# A Nanobody Against a DUF1801 Domain-Containing Protein from Paludibaculum: Substitutions at the Interface

The surface this binder covers is a mixed patch. One part is a loop rich in glycine, leucine and glutamate, so it is acidic with greasy spots. Beside it, the start of a helix presents an aspartate, an arginine and a lysine, flanked by short stretches containing proline, glycine and phenylalanine. The target is a DUF1801 domain-containing protein from Paludibaculum, and the binder is a nanobody (VHH).

Target sequence: MDKSTKSKSAVTSGSSAKPGSVEQWVARLSPEQQAIFAEVRDTVAQQAPAAAVLIKWGHPIWDSGGPFILFKPATHHVTLGFWHGTALPDPEGLLEGEGGSVRHIKLRVPGDLRKFPVDQWIQKVLALNAEVGDASKRK

Starting binder sequence: QVQLQESGGGLVQPGGSLRLSCAASGSVSSIGVTGWYRQAPGKQRELVAAIRSSGSTDYADSVKGRFTISRDNAKNTVYLQMNSLKPEDTAVYYCTALGKYSIPEYWGQGTQVTVSS

Predicted structure:
Amino acid sequence: MDKSTKSKSAVTSGSSAKPGSVEQWVARLSPEQQAIFAEVRDTVAQQAPAAAVLIKWGHPIWDSGGPFILFKPATHHVTLGFWHGTALPDPEGLLEGEGGSVRHIKLRVPGDLRKFPVDQWIQKVLALNAEVGDASKRK
Amino acid sequence: QVQLQESGGGLVQPGGSLRLSCAASGSVSSIGVTGWYRQAPGKQRELVAAIRSSGSTDYADSVKGRFTISRDNAKNTVYLQMNSLKPEDTAVYYCTALGKYSIPEYWGQGTQVTVSS
């Protein structure tokens, strides 16, 4: 069922290529979206050097003690999703989304990432992952 | 329902300075981030600087130390002070505003900056 219904741009990221090949996945993006990806990658590397990035559910997902960032291209933007999004400090009201705990921002052109306090959001979500991942030490 | 009007562009020699202004009108209390982008012919738009309603700022690496973004809340105006200008700073500079609570992003019409020796 999953493989028969996955017809997005990343039908099977690992058809004749290695599973989890982020570079191959990114190479299929527009040049603009590739530049946005590079900015996200560099920001995460600075803030969370131990984080891994891999293809999950057809998209790049950063993981450190649990998933924390989702990179999802759309026709006119990239949706950058944050796990624990409802717990992130957002006094400017910049995070979007409804329902569960994931919140997102939209990145339309290179440089948009710097409009948002993503450094602070990454640090907060990493702290939450560490807390949730070690329930024996928390509450 | 935010309108943005840029001014202050022009022709300047390398090493010179310009000050860009972005006057906002309309529902200005809805603005969460004001920024400057630039686009040179044949290149992608790039962020130059941003200032959030909290007062925090961010800059592209290529302009750090030379450009300063600031805000005058009484005039609803954001400034970009551009010092030590280089030919590679030549571009159309656009003021942008992103609203609080997912209000649409607004763009000015742009102002040309030309740095020529």

In the starting model, binder R52 lies against target E92 and F116, and its side chain hydrogen-bonds to the backbone of R114, K115 and F116. Binder D58 and D61 form salt bridges with target R114, and binder E105 forms one with target K115. Binder Y101 pairs backbone to backbone with target G93, while binder L98 covers target F116.

All structures and outcomes below are computed, with each predicted complex judged at its binding interface; none is measured. The template is the best design so far, and each trial is compared with it.

## Trial 1: I103->N

I103 sits in CDR3 of the binder and has no steady contact with the target. The substitution exchanges a greasy side chain for a polar one of similar size. The I103->N variant should, by prediction, bind the target more tightly than the template, and it becomes the new template. N103 now rests against target E96, although binder V33 loses its packing on target L94. A polar amide probably suits the neighborhood of an acidic residue better than isoleucine does.

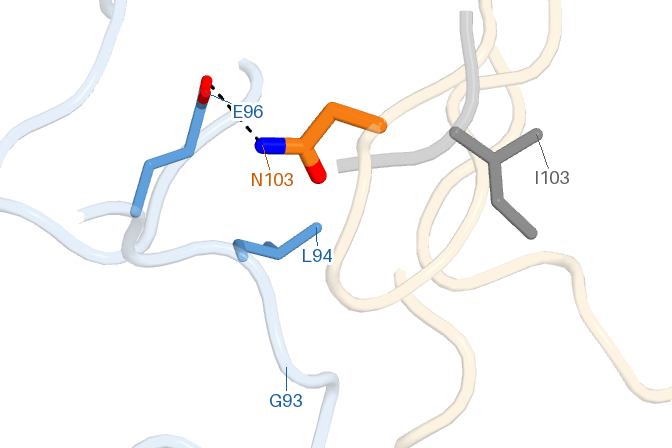
Close-up of I103->N, with the old side chain in gray, the new one in orange and target residues G93, L94 and E96 in blue. The close-ups each come from a single predicted structure, whose polar contacts are dashed; a bond that most other predictions lack is treated as absent in the text.

## Trial 2: R52->Y with Y101->K

R52, in CDR2, packs on target E92, F116 and P117, and its side chain hydrogen-bonds to the backbone of target R114, K115 and F116. Y101, in CDR3, packs on target G93 and pairs with its backbone. R52->Y plus Y101->K vs. the template: predicted much weaker. The template stays. Neither new residue has a reliably placed contact. Tyrosine lacks arginine's positive charge, which may matter beside E92, but the pair cannot be separated here.

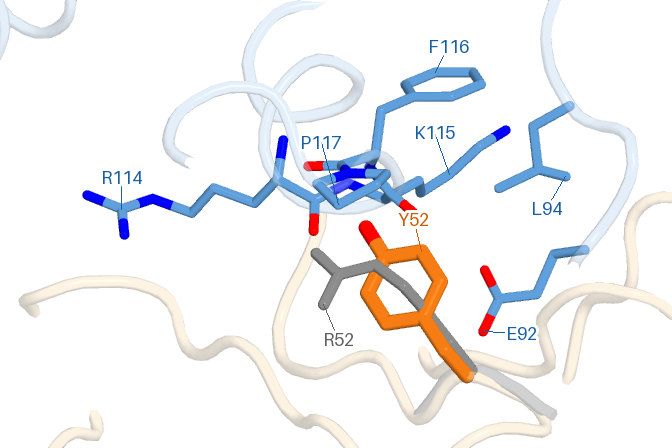
Close-up of R52->Y, with the variant laid onto the earlier design's pose, beside target residues E92, L94, R114, K115, F116 and P117.

## Trial 3: G32->N, S53->N, N103->V and E105->D

G32 in CDR1 grazes target E92 and L94, and S53 in CDR2 grazes E92. In CDR3, N103 packs on target E96, and E105 holds a salt bridge with target K115. If you make these four substitutions in this binder, predicted binding to the target goes down sharply, so none is kept. The model gives no dependable contacts for the new residues. Aspartate keeps the charge of E105 but is shorter, and valine gives up the polarity of N103; either could contribute, and the trial does not say which does.

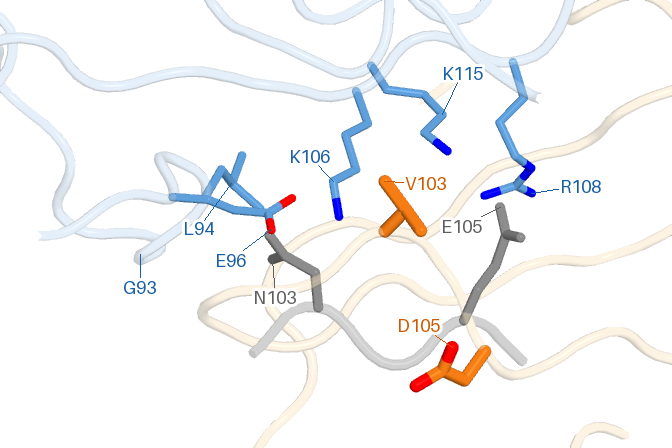
Close-up of E105->D and N103->V, with the variant laid onto the earlier design's pose, beside target residues G93, L94, E96, K106, R108 and K115.

## Trial 4: S53->G

S53 is tested alone here. In the template it makes only slight contact with target E92, and glycine removes its side chain altogether. Carrying S53->G, the binder is, in relation to the template, predicted to be about unchanged in binding. The template is retained. G53 still only skims E92, which suggests that the small serine side chain contributes little in this setting.

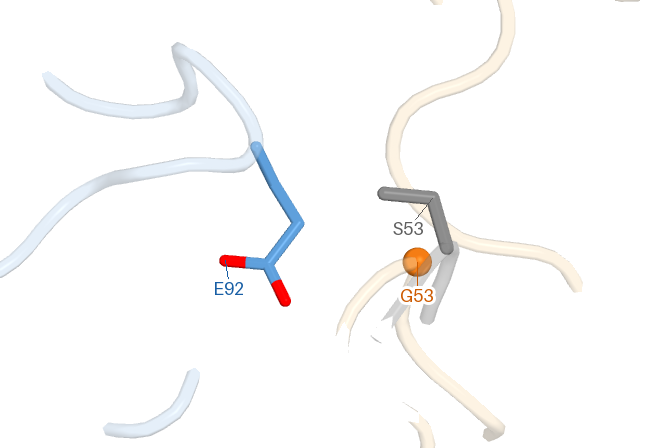
Close-up of S53->G beside target residue E92.

## Trial 5: Y101->R

Y101 in CDR3 packs on target G93 and joins it through a backbone-to-backbone hydrogen bond. The substitution replaces an aromatic ring with a long, positively charged chain. The Y101->R variant should, by prediction, bind the target more tightly than the template, and it is carried forward. R101 keeps the backbone pairing, while the packing on G93 is no longer recorded. The contacts therefore do not account for the gain; a more polar side chain may simply suit this spot better.

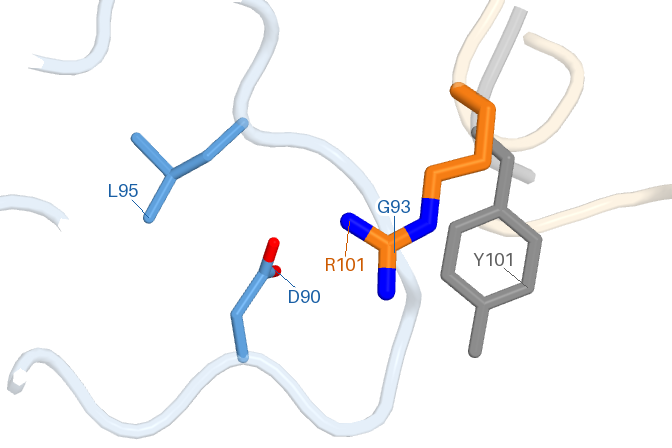
Close-up of Y101->R beside target residues D90, G93 and L95.

## Trial 6: S53->R

S53 returns, now on the template with R101. Its contact with target E92 is still slight, and arginine brings both length and positive charge toward that acid. S53->R vs. the template: predicted about equivalent. The template does not change. R53 does pack on E92, yet the added contact brings no predicted benefit. Together with S53->G, this suggests that the position tolerates quite different side chains.

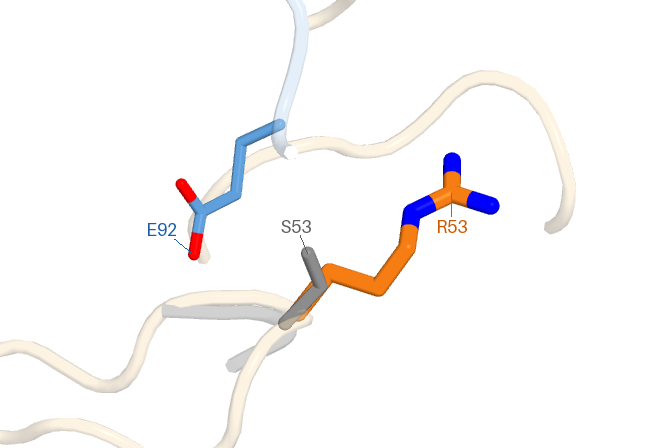
Close-up of S53->R beside target residue E92.

## Trial 7: G32->N

G32, in CDR1, lies lightly against target E92 and L94. Asparagine adds a polar side chain where there was none. If you make G32->N in this binder, predicted binding to the target goes down by a large margin, and the template stands. N32 has no contact the model places with confidence. The likely reason is size: a bulkier residue may not fit so close to the target loop. The same substitution may well have weighed on the four-part variant of trial 3.

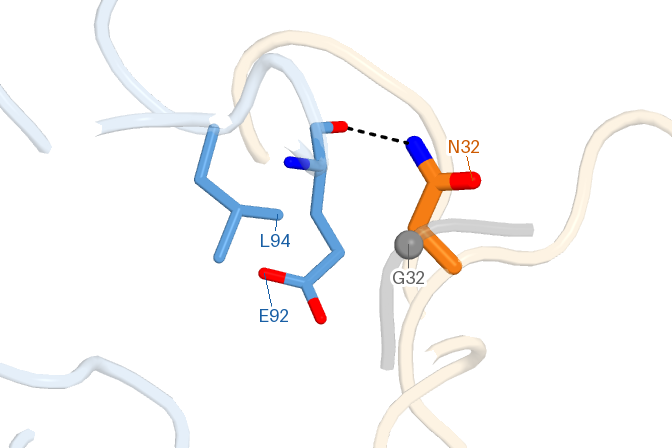
Close-up of G32->N beside target residues E92 and L94.

## Trial 8: G32->A with G99->L

G32 again starts from its light contact with target E92 and L94, and G99 in CDR3 just reaches L94. Alanine adds a single methyl group; leucine adds a larger greasy chain. Carrying G32->A and G99->L, the binder is, in relation to the template, predicted to be greatly improved in binding, and both substitutions are kept.

A32 touches the same two residues lightly, and L99 has no steady target contact. The changes appear elsewhere: binder Y37 shifts its packing from target K115 to D112, Q44 reaches E32, and L47 reaches K115. R52 gives up its hydrogen bonds to the backbone of R114 and K115. A slight resettling of the binder could explain this, but the share of each substitution is unknown.

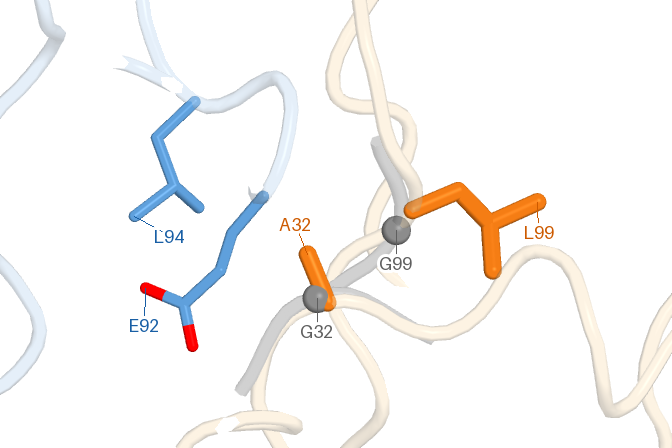
Close-up of G32->A and G99->L beside target residues E92 and L94.

## Trial 9: R101->L

In the current template, R101 packs on target G93 and keeps the backbone pairing. Leucine is greasy and uncharged. The R101->L variant should, by prediction, bind the target less tightly than the template, so R101 stays. L101 retains the backbone pairing but not the packing. Elsewhere, binder R52 loses its salt bridge with target E92 and regains side-chain hydrogen bonds to the backbone of R114 and K115, and S53 loses its backbone hydrogen bond to E92. A greasy side chain is probably a poor match for this polar edge.

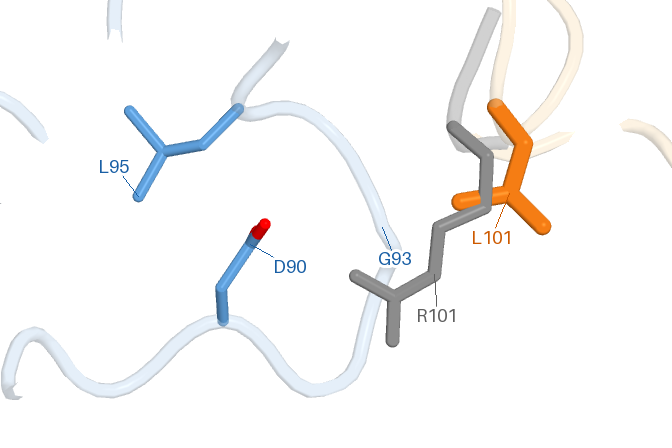
Close-up of R101->L beside target residues D90, G93 and L95.

## Trial 10: R52->V, D58->Y, L98->W and E105->D

Four contact residues change at once. R52 packs on target E92 and P117 and forms a salt bridge with E92; D58 forms one with R114; L98 packs on F116; and E105 forms a salt bridge with K115. This four-part variant vs. the template: predicted much weaker. All four are set aside. No replacement has a dependable contact. Valine and tyrosine cannot supply the charges of R52 and D58, which is a plausible cause, though the trial does not isolate it.

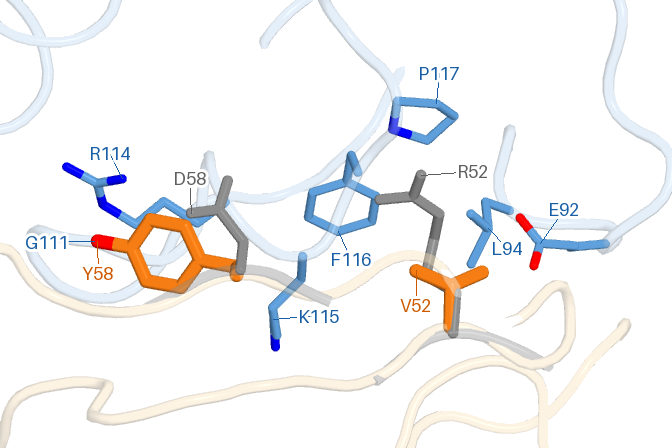
Close-up of R52->V and D58->Y, with the variant laid onto the earlier design's pose, beside target residues E92, L94, G111, R114, K115, F116 and P117.

## Trial 11: K100->R

K100, in CDR3, skims target E92 and G93. Arginine keeps the positive charge and is slightly larger. If you make K100->R in this binder, predicted binding to the target stays about the same, and the template keeps its lysine. R100 packs on E92 and G93, and its side chain hydrogen-bonds to the backbone of target P91. These extra contacts bring no predicted gain, perhaps because the charge is already present.

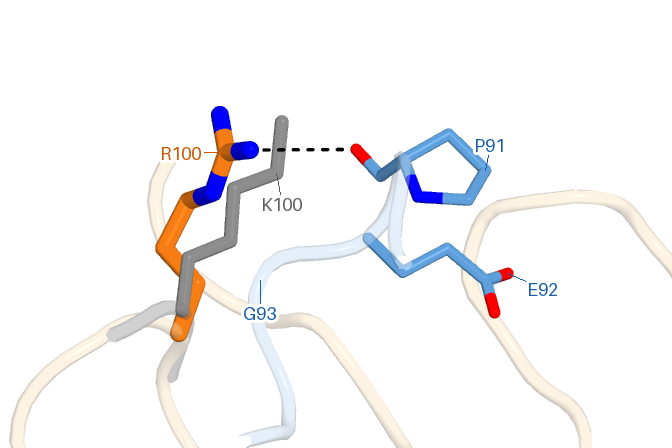
Close-up of K100->R beside target residues P91, E92 and G93.

## Trial 12: R52->I with N103->L

R52 holds its salt bridge with target E92 and packs on E92 and P117, while N103 packs on target E96. Both substitutions put greasy side chains next to acids. Carrying R52->I and N103->L, the binder is, in relation to the template, predicted to be severely impaired in binding, and neither is kept. The model places no reliable contact for either new residue. Loss of charge at 52 and of polarity at 103 are both reasonable suspects, still untested apart.

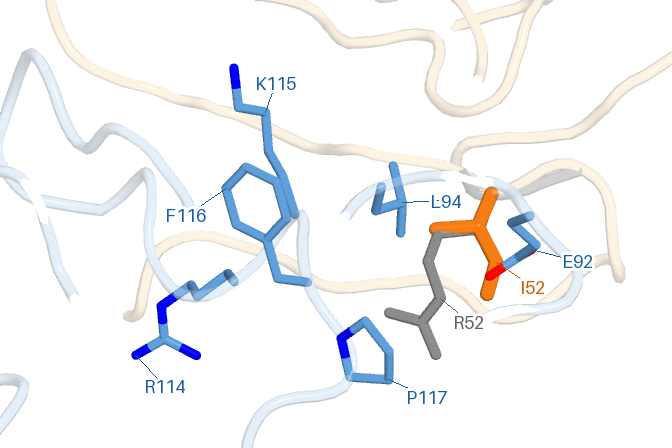
Close-up of R52->I, with the variant laid onto the earlier design's pose, beside target residues E92, L94, R114, K115, F116 and P117.

## Trial 13: A32->S, S53->P, L99->D and R101->G

A32 lightly touches target E92 and L94; S53 hydrogen-bonds to E92 through both backbone and side chain; L99 has no steady contact; and R101 packs on G93 and pairs with its backbone. The combined variant should, by prediction, bind the target far less tightly than the template, which therefore stays.

S32 now reaches only L94, P53 packs on E92 without the hydrogen bonds, D99 remains without steady contact, and G101 merely brushes E96. Proline has no backbone NH to offer, and glycine has no side chain, so lost anchoring at 53 and 101 is a likely contributor.

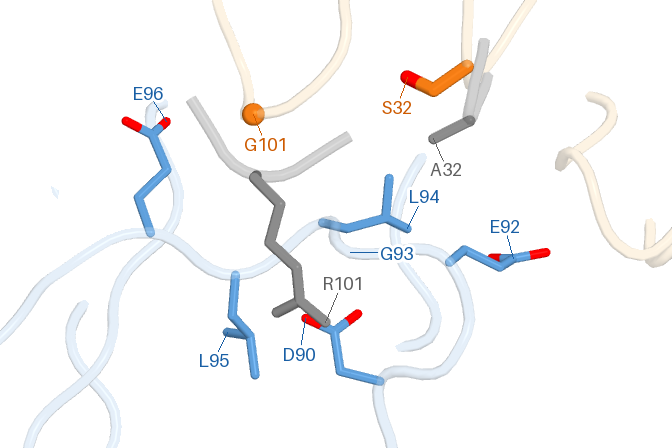
Close-up of R101->G and A32->S beside target residues D90, E92, G93, L94, L95 and E96.

## Trial 14: T34->N, Y59->S, K100->R and S102->D

T34 in CDR1 has no steady target contact. Y59 in CDR2 makes a backbone hydrogen bond to target R114, K100 skims E92 and G93, and S102 grazes E96. The four-part variant vs. the template: predicted stronger. All four substitutions move into the template.

N34 still lacks a steady contact, S59 keeps the backbone hydrogen bond, and R100 packs on G93. D102 packs on E96 even though its negative charge sits near those of E96 and E98, which would be expected to repel. The contacts do not explain the gain, nor does the trial show which substitution provides it.

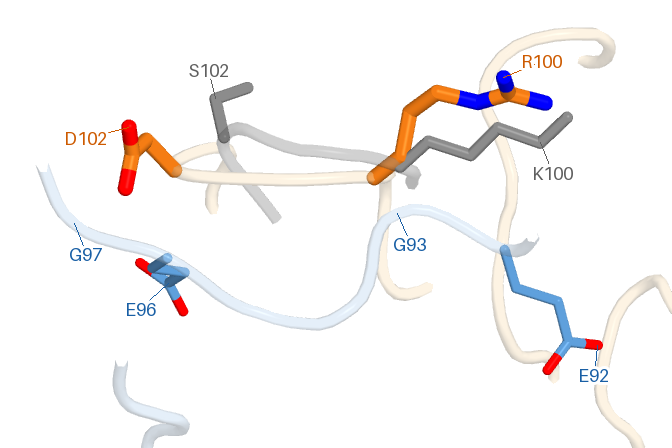
Close-up of S102->D and K100->R beside target residues E92, G93, E96 and G97.

## Trial 15: R52->N

R52 is now changed alone. It packs on target E92 and P117 and forms a salt bridge with E92. If you make R52->N in this binder, predicted binding to the target goes down, and the arginine remains. N52 still packs on E92, but the salt bridge and the contact with P117 are gone. Binder S54 also loses its side-chain hydrogen bond to E92. Asparagine is polar but shorter and uncharged, so it probably cannot replace arginine here.

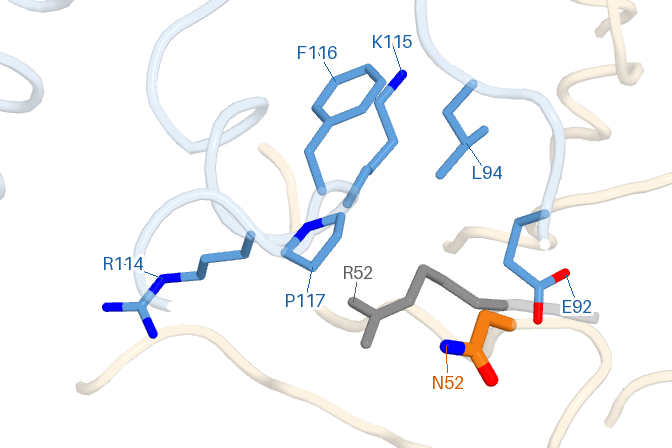
Close-up of R52->N beside target residues E92, L94, R114, K115, F116 and P117.

## Trial 16: R101->N

R101 packs on target G93 and pairs with its backbone. Asparagine is shorter and neutral but still polar. Carrying R101->N, the binder is, in relation to the template, predicted to be about unchanged in binding, so R101 is left in place. N101 keeps both contacts with G93. Binder Q44 gains packing on target P110, while Y37 loses its packing on D112. Polarity appears to be enough at this position, without a full charge.

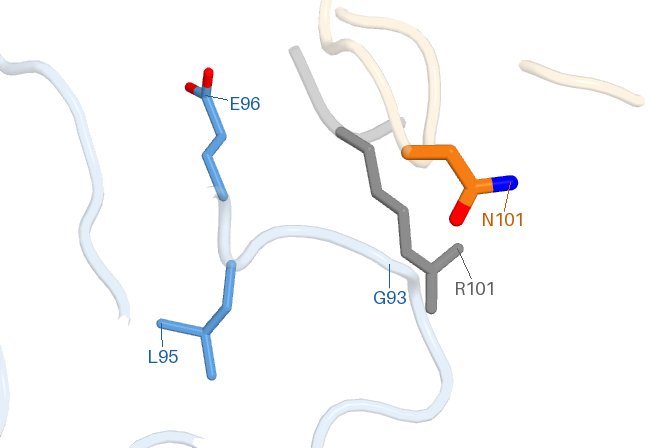
Close-up of R101->N beside target residues G93, L95 and E96.

## The Best Design

The best predicted design is the template from trial 14. It carries G32->A, T34->N, Y59->S, G99->L, K100->R, Y101->R, S102->D and I103->N, and is predicted to bind far better than the starting binder.

Final binder sequence: QVQLQESGGGLVQPGGSLRLSCAASGSVSSIAVNGWYRQAPGKQRELVAAIRSSGSTDSADSVKGRFTISRDNAKNTVYLQMNSLKPEDTAVYYCTALLRRDNPEYWGQGTQVTVSS

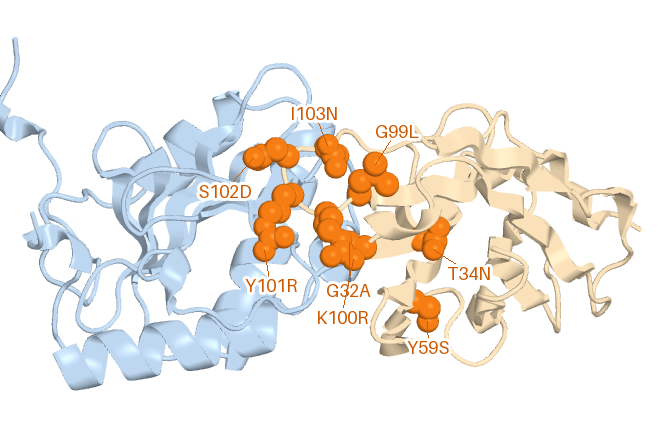
The whole final complex, with the target in pale blue, the binder in pale orange and the side chains that differ from the start shown as orange spheres.

## What This Target Wants from a Binder

The predictions favor a binder that matches charge on both sides of the patch. Position 52 wants arginine, facing target E92 and P117: asparagine alone weakens predicted binding, and tyrosine, valine and isoleucine appear only in combinations that fare much worse. Acids at 58, 61 and 105 pair with target R114 and K115. Replacements at 58 and 105 occur only in failing combinations, and 61 is never varied, so keeping these acids is prudent rather than proven.

Beside target G93, position 101 favors a polar side chain: arginine improves on tyrosine, asparagine matches arginine, and leucine is worse. At 103, asparagine next to target E96 is preferred to isoleucine; valine and leucine remain doubtful because they are tested only in company. Position 32 should stay small, since asparagine alone is strongly disfavored, while alanine belongs to a much improved pair. Position 53 accepts glycine or arginine with little change, but proline and asparagine there are seen only in losing groups.

L98 covers target F116, and Y37 and L47 line the region around target D112 and K115; they are sensible positions to preserve, though their own worth is barely tested. Above all, the predictions advise against trading charged or polar contacts for greasy ones near the acidic loop, and against adding bulk at position 32.